Engineer: The target is a carboxymuconolactone decarboxylase family protein from a candidate division NC10 bacterium.

Target sequence: MAARLPYLDRAQVGPEIQSVFDALQKASGRVLNFYRLMAHHARSVAPFLAWYPQLREGPLDLKLRYLAYVRASQLNRCRYCVAHNGAAARRVGVSREQLDALADFPTSPLFSELDRLVLRYAEEMTIRVQVDPALVETLRAHLDPEALVQLTLTVAAANFTNRFNEALGTELEFEEARHG

Starting minibinder: NDDDDEQDYKDTIKLFLLMLKAFAENPEISKLKTSEELYKAAKKVAEENGFKPSEKVKRTVVVPVKAFFRHAGI

Here is the predicted structure of the unmutated complex.
């Protein structure tokens, strides 16, 4: 799906966003199309970057974070988010086999009991918005309040980026380059 | 007052952006790990840019800077 707005380049943004783009380029080797679209609302970019990385800080295991994020993104059919967060999941030790099996998590032997609870949580938040209080009780036995809120914010953030990218048609960077 | 709070917010955003610019120019700054190291870096970056934010701003900016340095490359 083609993007509904142009992807802004360094030359098209003001000095503050130029600094952001330069930092992102240095940190990860490219400026993701997600940020090139967000930059149309320039005032949002710095606060988002001040906040979004903090969701990886805290007691929640990074593997659990990425399982939840990728599953929410699959349910929302956000190919962009699945690709980027699947790649990030691999870098922190989620196996390719686990990523391929996410839809089968209730029965697959590749997931622990805690993995399954986290994946159920991500599904209920994404599909139903409202989560069964019994599931929350069960999670409280495994996750302290900080970790549970970190998980909740992670799934909410996944839904946020899924909706942004699907609404604006954000393309994977290699696909955008092929068109251009 | 309300004007001071708004100015502190603007100053924090400005200093965060200056720290990102400093990182782009010298990626070694991301090796700083402690809040005190990052506070000192924030103070130096502000001074180098002729910017005189409050002590509160220089301390506050450390939180998002630390998270960015840890996670922006993932």
């Amino acid at each position: 799906m083609a993007a509904r707005l142009p992807y802004l380049d360094r030359a098209q943004v003001g000095p503050e966003i130029q600094s952001v783009f330069d930092a992102l380029q240095k940190a990860s080797g490219r400026v993701l199309n997600f940020y090139r679209l967000m930059a149309h609302h320039a005032r949002s970019v710095a606060p988002f970057l001040a906040w979004y990385p903090q969701l990886r800080e805290g007691p929640l295991d990074l593997k659990l974070r990425y399982l939840a994020y990728v599953r929410a993104s699959q349910l929302n059919r956000c190919r962009y988010c699945v690709a980027h967060n699947g790649a990030a999941a691999r870098r922190v030790g989620v196996s390719r086999e686990q990523l391929d099996a996410l839809a089968d998590f209730p029965t697959s032997p590749l997931f622990s009991e805690l993995d399954r609870l986290v994946l159920r949580y991500a599904e209920e938040m994404t599909i139903r918005v409202q989560v069964d209080p019994a599931l929350v009780e069960t999670l409280r036995a495994h996750l302290d309040p900080e970790a549970l809120v970190q998980l909740t914010l992670t799934v909410a953030a996944a839904n946020f980026t899924n909706r942004f990218n699907e609404a604006l048609g954000t393309e994977l960077e290699f696909e955008e380059a092929r068109h251009g | 007052n309300d004007d001071d709070d708004e100015q502190d917010y603007k100053d924090t955003i400005k200093l965060f952006l200056l720290m990102l610019k400093a990182f782009a120019e010298n990626p070694e700054i991301s090796k700083l790990k402690t809040s005190e190291e990052l506070y000192k870096a924030a103070k130096k970056v502000a001074e180098e840019n002729g910017f005189k934010p409050s002590e509160k701003v220089k301390r506050t900016v450390v939180v998002p800077v630390k998270a960015f340095f840890r996670h922006a490359g993932i």

Analyst: Every structure and effect on binding described here comes from computational prediction, not laboratory measurement.

Engineer: The first step changes the binder with Leu20Val and Pro64Trp. Leu20, in helix 1, touches target Val20 and Ala23; Pro64, in helix 4, touches target Ala50. Does the pair gain affinity?

Analyst: No, predicted affinity falls. Binder Val20 no longer reaches target Ala23, while Trp64 stays on target Ala50. Valine may be too short, though either change could be responsible. The starting design remains the template, the best so far and the basis for the next step.

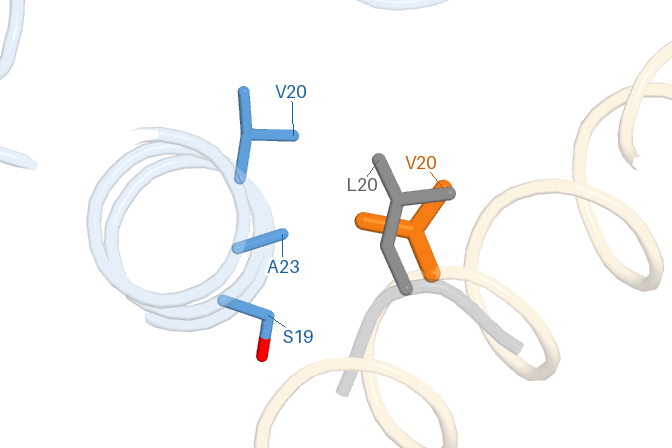
Leu20Val beside target Ser19, Val20 and Ala23, with the old side chain gray, the new one orange and target residues blue. These views use one predicted model apiece and draw its polar contacts as dashes; some don't hold up in repeat predictions, and the text doesn't count them.

Engineer: How does Leu20Phe with Lys21Arg compare with the template? Binder Lys21 only grazes target Ser19.

Analyst: It probably underperforms by a wide margin. Phe20 adds target Ser19 and Leu49 to leucine's contacts, while Arg21 stays peripheral. The ring may be too bulky for the helix to sit comfortably.

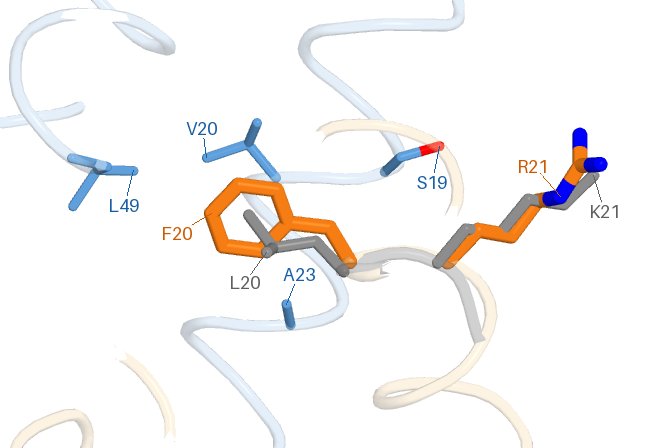
Leu20Phe and Lys21Arg near target Ser19, Val20, Ala23 and Leu49.

Engineer: Is Leu17Val with Phe23Tyr an upgrade or a downgrade? In helix 1, Leu17 meets target Glu16 and Ala46, and Phe23 lies against target Ala23, Lys26 and Ala27.

Analyst: A predicted upgrade, so both changes enter the template. Tyr23 keeps the ring contacts and hydrogen-bonds to the backbone of target Ala27. Val17 retains only target Glu16, while binder Ile13 and Lys21 settle onto target Pro47 and Ser19, respectively. The hydroxyl may help, or the smaller valine may let the helix seat better.

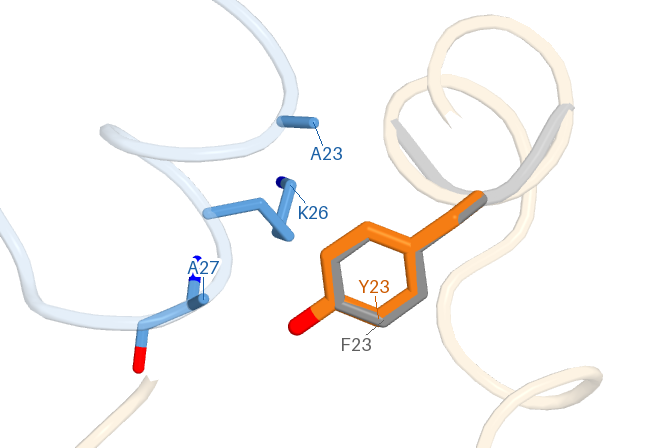
Phe23Tyr with target Ala23, Lys26 and Ala27.

Engineer: Do Ile13Thr and Leu20Trp raise affinity? They replace the helix 1 residues resting on target Pro47 and on target Val20 and Ala23.

Analyst: No, modelled affinity drops sharply. Thr13 only skims the target. Trp20 reaches target Leu49, but binder Phe68 and His71 lose some packing. A large ring may displace the binder, compounding the loss of isoleucine's nonpolar contact.

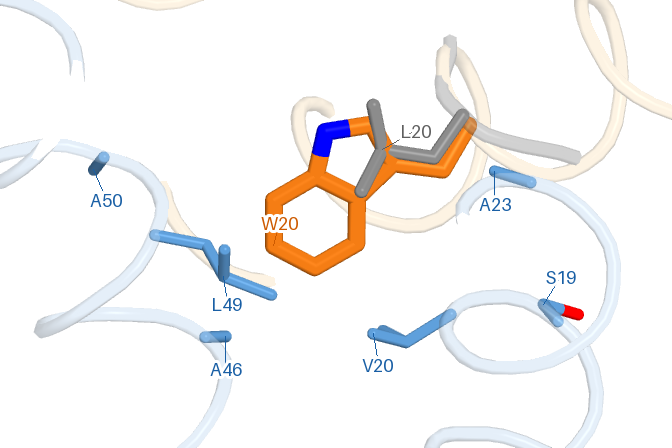
Leu20Trp among target Ser19, Val20, Ala23, Ala46, Leu49 and Ala50.

Engineer: Evaluate Val17Arg with Tyr23Ser. Val17 touches target Glu16, and Tyr23 has its ring contacts and backbone bond.

Analyst: This probably falls short of the template. Arg17 touches target Glu16 without a predicted salt bridge, and Ser23 loses the bond and most of the packing. Serine's hydroxyl seems of little use without a ring to carry it across.

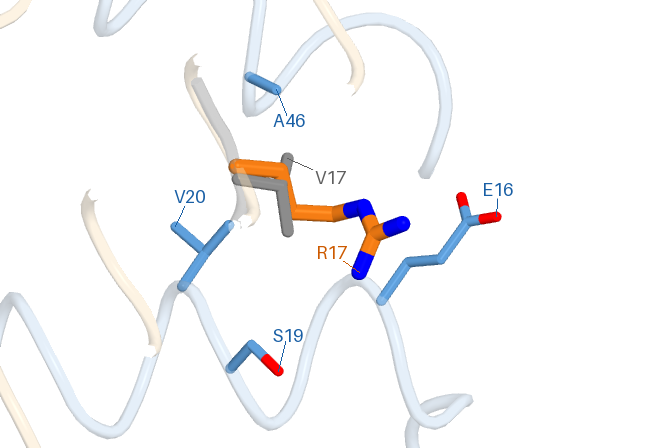
Val17Arg near target Glu16, Ser19, Val20 and Ala46.

Engineer: Upgrade or downgrade for Tyr9Lys with Phe16Leu? In helix 1, Tyr9 brushes target Pro47, and Phe16 covers target Leu49 and Ala50.

Analyst: A computed downgrade. Lys9 makes no lasting contact, Leu16 loses target Leu49, and binder Leu20 slips off target Val20. Leucine probably covers this nonpolar patch less fully than phenylalanine.

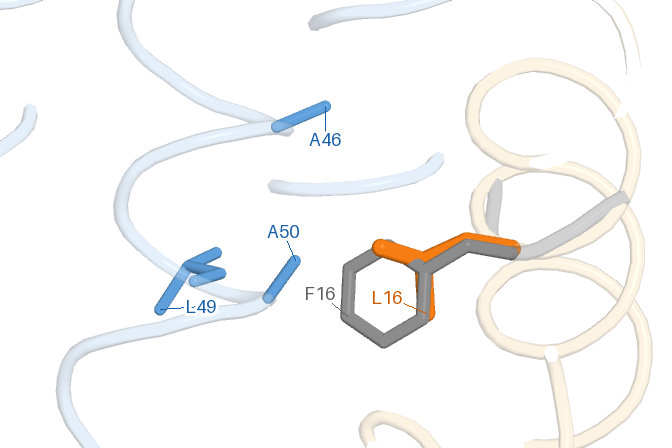
Phe16Leu beside target Ala46, Leu49 and Ala50.

Engineer: Does Leu20Phe gain affinity when paired with Ala24Asp? Binder Ala24, a helical turn beyond Leu20, rests on target Asp22.

Analyst: No, expected affinity is much lower. Phe20 again reaches target Leu49. Asp24 forms a salt bridge with target Lys26 but sits close to the negative Asp22, and binder Tyr23 loses its backbone bond. Repulsion and crowding could both outweigh the bridge.

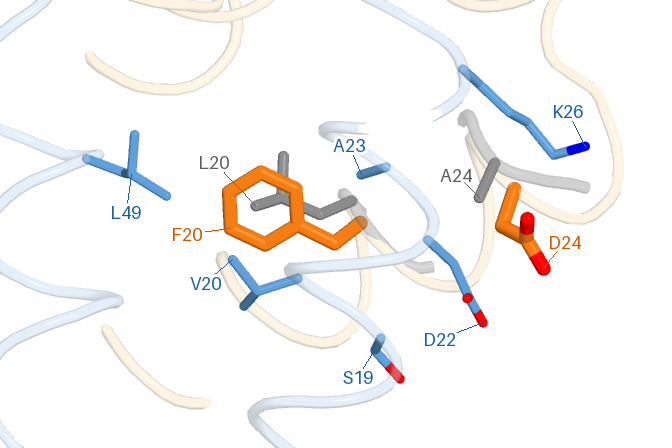
Leu20Phe and Ala24Asp with target Val20, Asp22, Ala23, Lys26 and Leu49.

Engineer: How do Ala24Met and Arg70Gln fare against the template? Besides alanine's contact with target Asp22, this involves helix 4, where Arg70 forms a salt bridge with target Glu57.

Analyst: They probably underperform badly. Gln70 loses the bridge. Met24 adds target Lys26, but binder Lys21 loses its packing and Tyr23 its hydrogen bond. Those same losses accompanied Asp24, which suggests there is little room at this position.

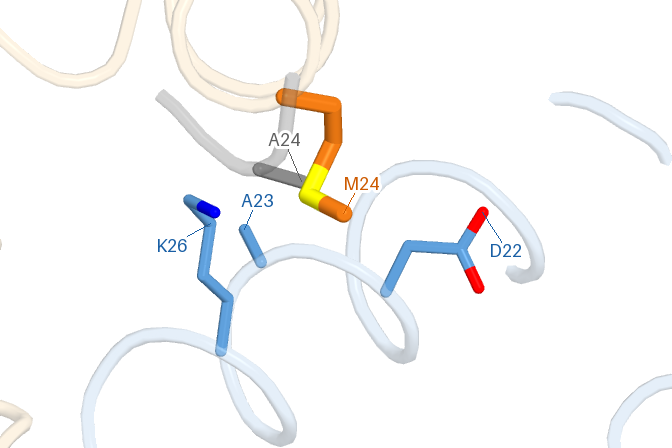
Ala24Met near target Asp22, Ala23 and Lys26.

Engineer: Which way does binding move with Phe16Pro and His71Lys? Phe16 sits on target Leu49 and Ala50. Loop residue His71 touches target Pro53, Arg56 and Glu57, hydrogen-bonding to the latter two.

Analyst: A large predicted downgrade. The binder cannot be placed reliably, so there are no contacts to interpret. Proline may disrupt helix 1, and lysine may not reproduce histidine's bonding geometry.

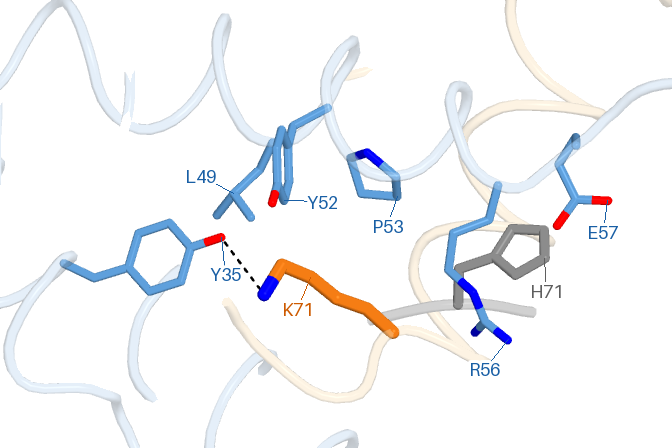
His71Lys with target Tyr52, Pro53, Arg56 and Glu57.

Engineer: Is there an affinity gain from Ser54Lys and Ala72Pro? Both are in binder loops: Ser54 has no stable target contact, and Ala72 skims target Ala27, Ser28 and Arg56.

Analyst: Yes, predicted affinity improves, and the template takes both. Pro72 rests on target Ala27. Binder Ile74 leaves target Ala88 for Leu32 and His84, gaining a backbone hydrogen bond with target Arg56. Proline plausibly stiffens the tail in a useful shape. Lys54 stays out of steady contact, though it could contribute indirectly.

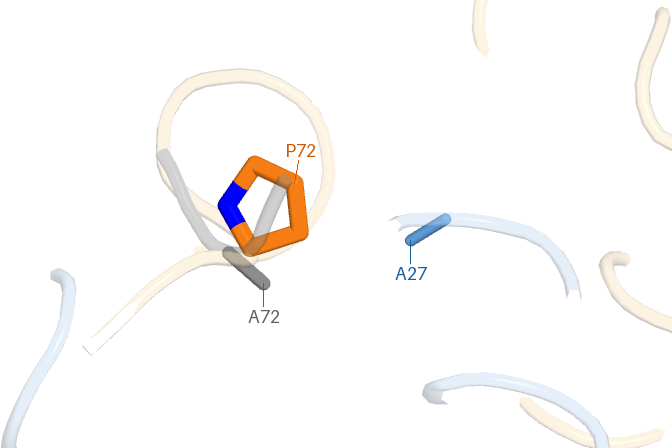
Ala72Pro beside target Ala27.

Engineer: Evaluate Pro27Glu with Val63Leu. Pro27, in helix 2, touches target Lys26; Val63, in helix 4, grazes target Gln54.

Analyst: It probably matches the template, which stays unchanged. Glu27 forms a salt bridge with target Lys26, which binder Ser30 also touches, and Leu63 has no steady partner. An exposed bridge may gain little because water competes for both charges.

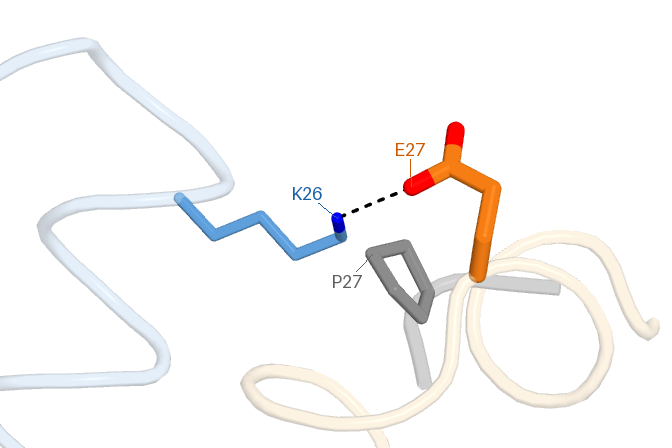
Pro27Glu beside target Lys26.

Engineer: Is Phe16Tyr with Pro72Ile an upgrade or a downgrade? Phe16 lies on target Leu49 and Ala50, and Pro72 on target Ala27.

Analyst: A steep downgrade in the prediction. Tyr16 keeps its packing and hydrogen-bonds to the backbone of target Leu49. Ile72 still touches target Ala27, but binder Ile74 loses the contacts that arrived with proline. That fits proline shaping the tail, although burying tyrosine's hydroxyl may also cost something.

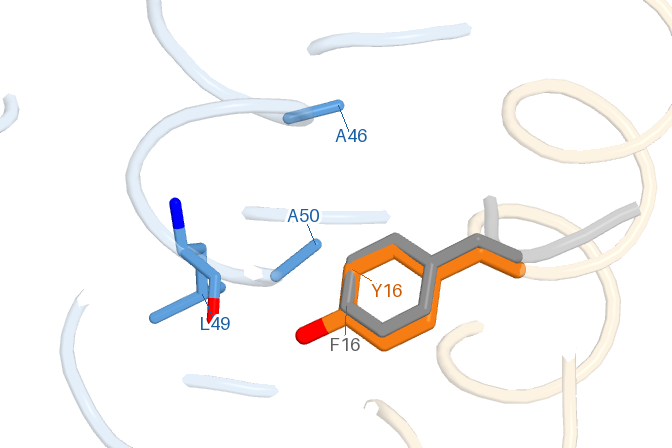
Phe16Tyr with target Ala46, Leu49 and Ala50.

Engineer: Do Ile13Phe and Pro72Tyr improve affinity? The old residues touch target Pro47 and Ala27, respectively.

Analyst: No, computed affinity declines. Phe13 adds target Ala46, and Tyr72 adds target Leu24 and Ser28. However, binder His71 loses target Glu57, and Ile74 loses target Leu32. The new packing seems to come at the expense of the tail's position.

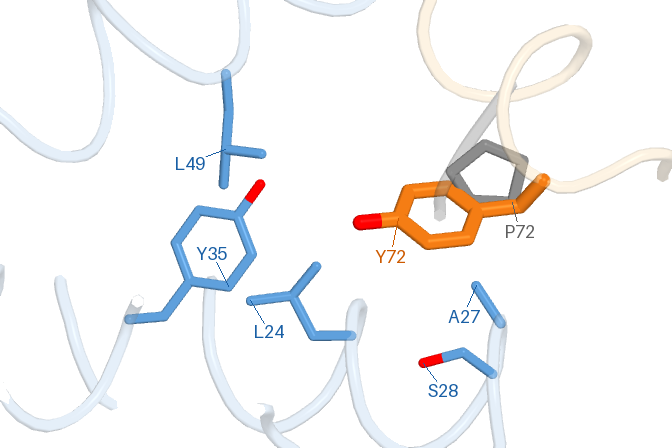
Pro72Tyr among target Leu24, Ala27, Ser28, Tyr35 and Leu49.

Engineer: How does Ile13Tyr with Phe68Met compare? Ile13 meets target Pro47, and Phe68, in helix 4, meets target Ala23.

Analyst: It probably trails the template by a long way. Tyr13 adds packing and a hydrogen bond to target Glu16, Met68 keeps target Ala23, and binder Ile74 gains contacts. None of this explains the decline.

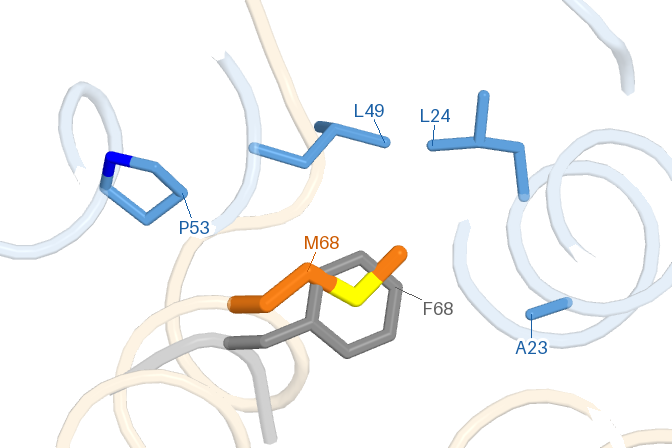
Phe68Met near target Ala23, Leu24, Leu49 and Pro53.

Engineer: Upgrade or downgrade for Ile13Met with Val17Leu, at the positions touching target Pro47 and Glu16?

Analyst: A modelled downgrade. Both keep their partners and also reach target Ala46. Compact side chains branched near the backbone may fit better, though the contacts show no clear penalty.

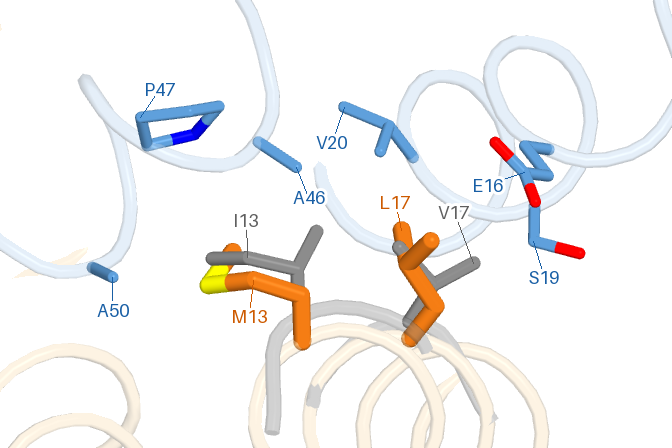
Val17Leu and Ile13Met with target Glu16, Ala46 and Pro47.

Engineer: Does Leu20Val with Pro27Trp gain affinity? In this template, Leu20 touches target Ala23 and Pro27 touches target Lys26.

Analyst: No, predicted affinity falls steeply. No dependable bound arrangement emerges, so the cause is uncertain, though valine may again leave the space underfilled.

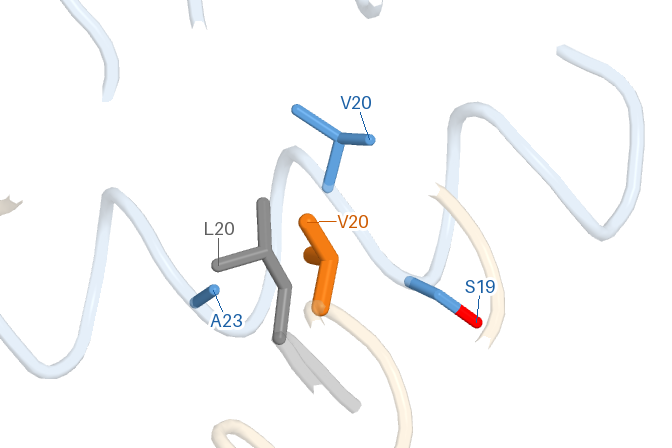
Leu20Val near target Ser19, Val20 and Ala23.

Engineer: Evaluate Phe16Ile with Pro64Glu. Both old residues touch target Ala50, and Phe16 also reaches target Leu49.

Analyst: It probably does far worse than the template. Ile16 only brushes target Ala50, while Glu64 lies against it. Losing the ring and placing a charge on a nonpolar patch are both plausible costs.

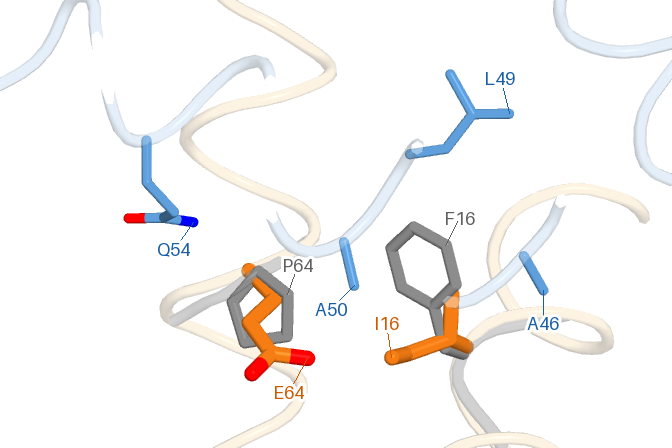
Phe16Ile and Pro64Glu with target Ala46, Leu49, Ala50 and Gln54.

Engineer: Is Ile13Val with Lys21Glu an upgrade or a downgrade? Ile13 rests on target Pro47, and Lys21 on target Ser19.

Analyst: A downgrade is expected. Glu21 hydrogen-bonds to target Ser19, but Val13 loses target Pro47. Valine may lack the reach, and glutamate may suit poorly a target helix carrying Glu16 and Asp22.

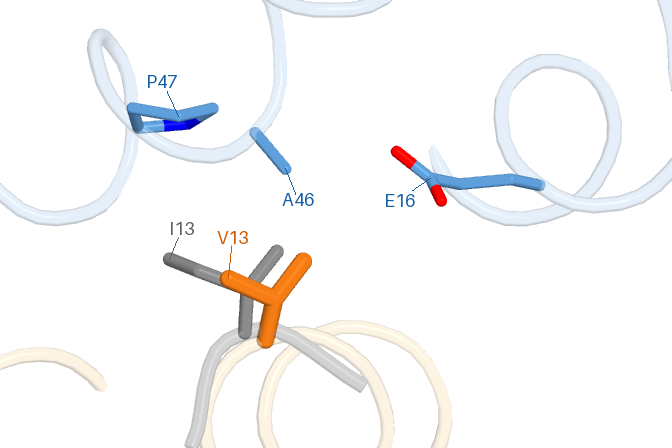
Ile13Val beside target Glu16, Ala46 and Pro47.

Engineer: Which design is best overall?

Analyst: The template carrying Leu17Val, Phe23Tyr, Ser54Lys and Ala72Pro. It is predicted to bind far better than the start, with a confidently modelled interface.

Final sequence: NDDDDEQDYKDTIKLFVLMLKAYAENPEISKLKTSEELYKAAKKVAEENGFKPKEKVKRTVVVPVKAFFRHPGI

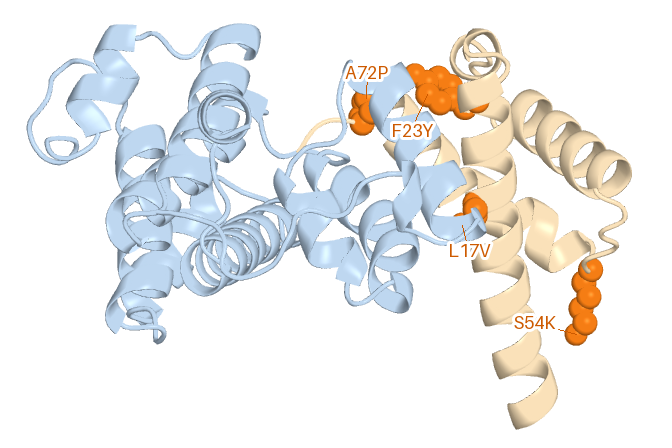
The final complex, with the target pale blue, the binder pale orange and side chains that differ from the start as orange spheres.

Engineer: What does this target want from a binder?

Analyst: The changes came in pairs, so individual preferences are inferences. Along binder helix 1, the predictions favor closely sized nonpolar residues: Ile13 on target Pro47, Phe16 on target Leu49 and Ala50, Val17 by target Glu16, and Leu20 on target Ala23. They also favor a small Ala24 beside target Asp22 and an aromatic Tyr23 across target Ala23, Lys26 and Ala27, although its hydrogen bond does not appear in the final model.

At the binder's other end, they favor nonpolar Pro64 and Phe68 on target Ala50 and Ala23, with positive Arg70 and hydrogen-bonding His71 engaging target Glu57. A rigid Pro72 appears to direct Ile74 toward target Leu32 and His84.

They disfavor shrinking or enlarging binder Leu20, replacing Phe16 or Ile13, crowding position 24, and giving up the proline in the tail. Extra contacts often accompany weaker predicted binding here, so judge each by what it does to the rest of the interface.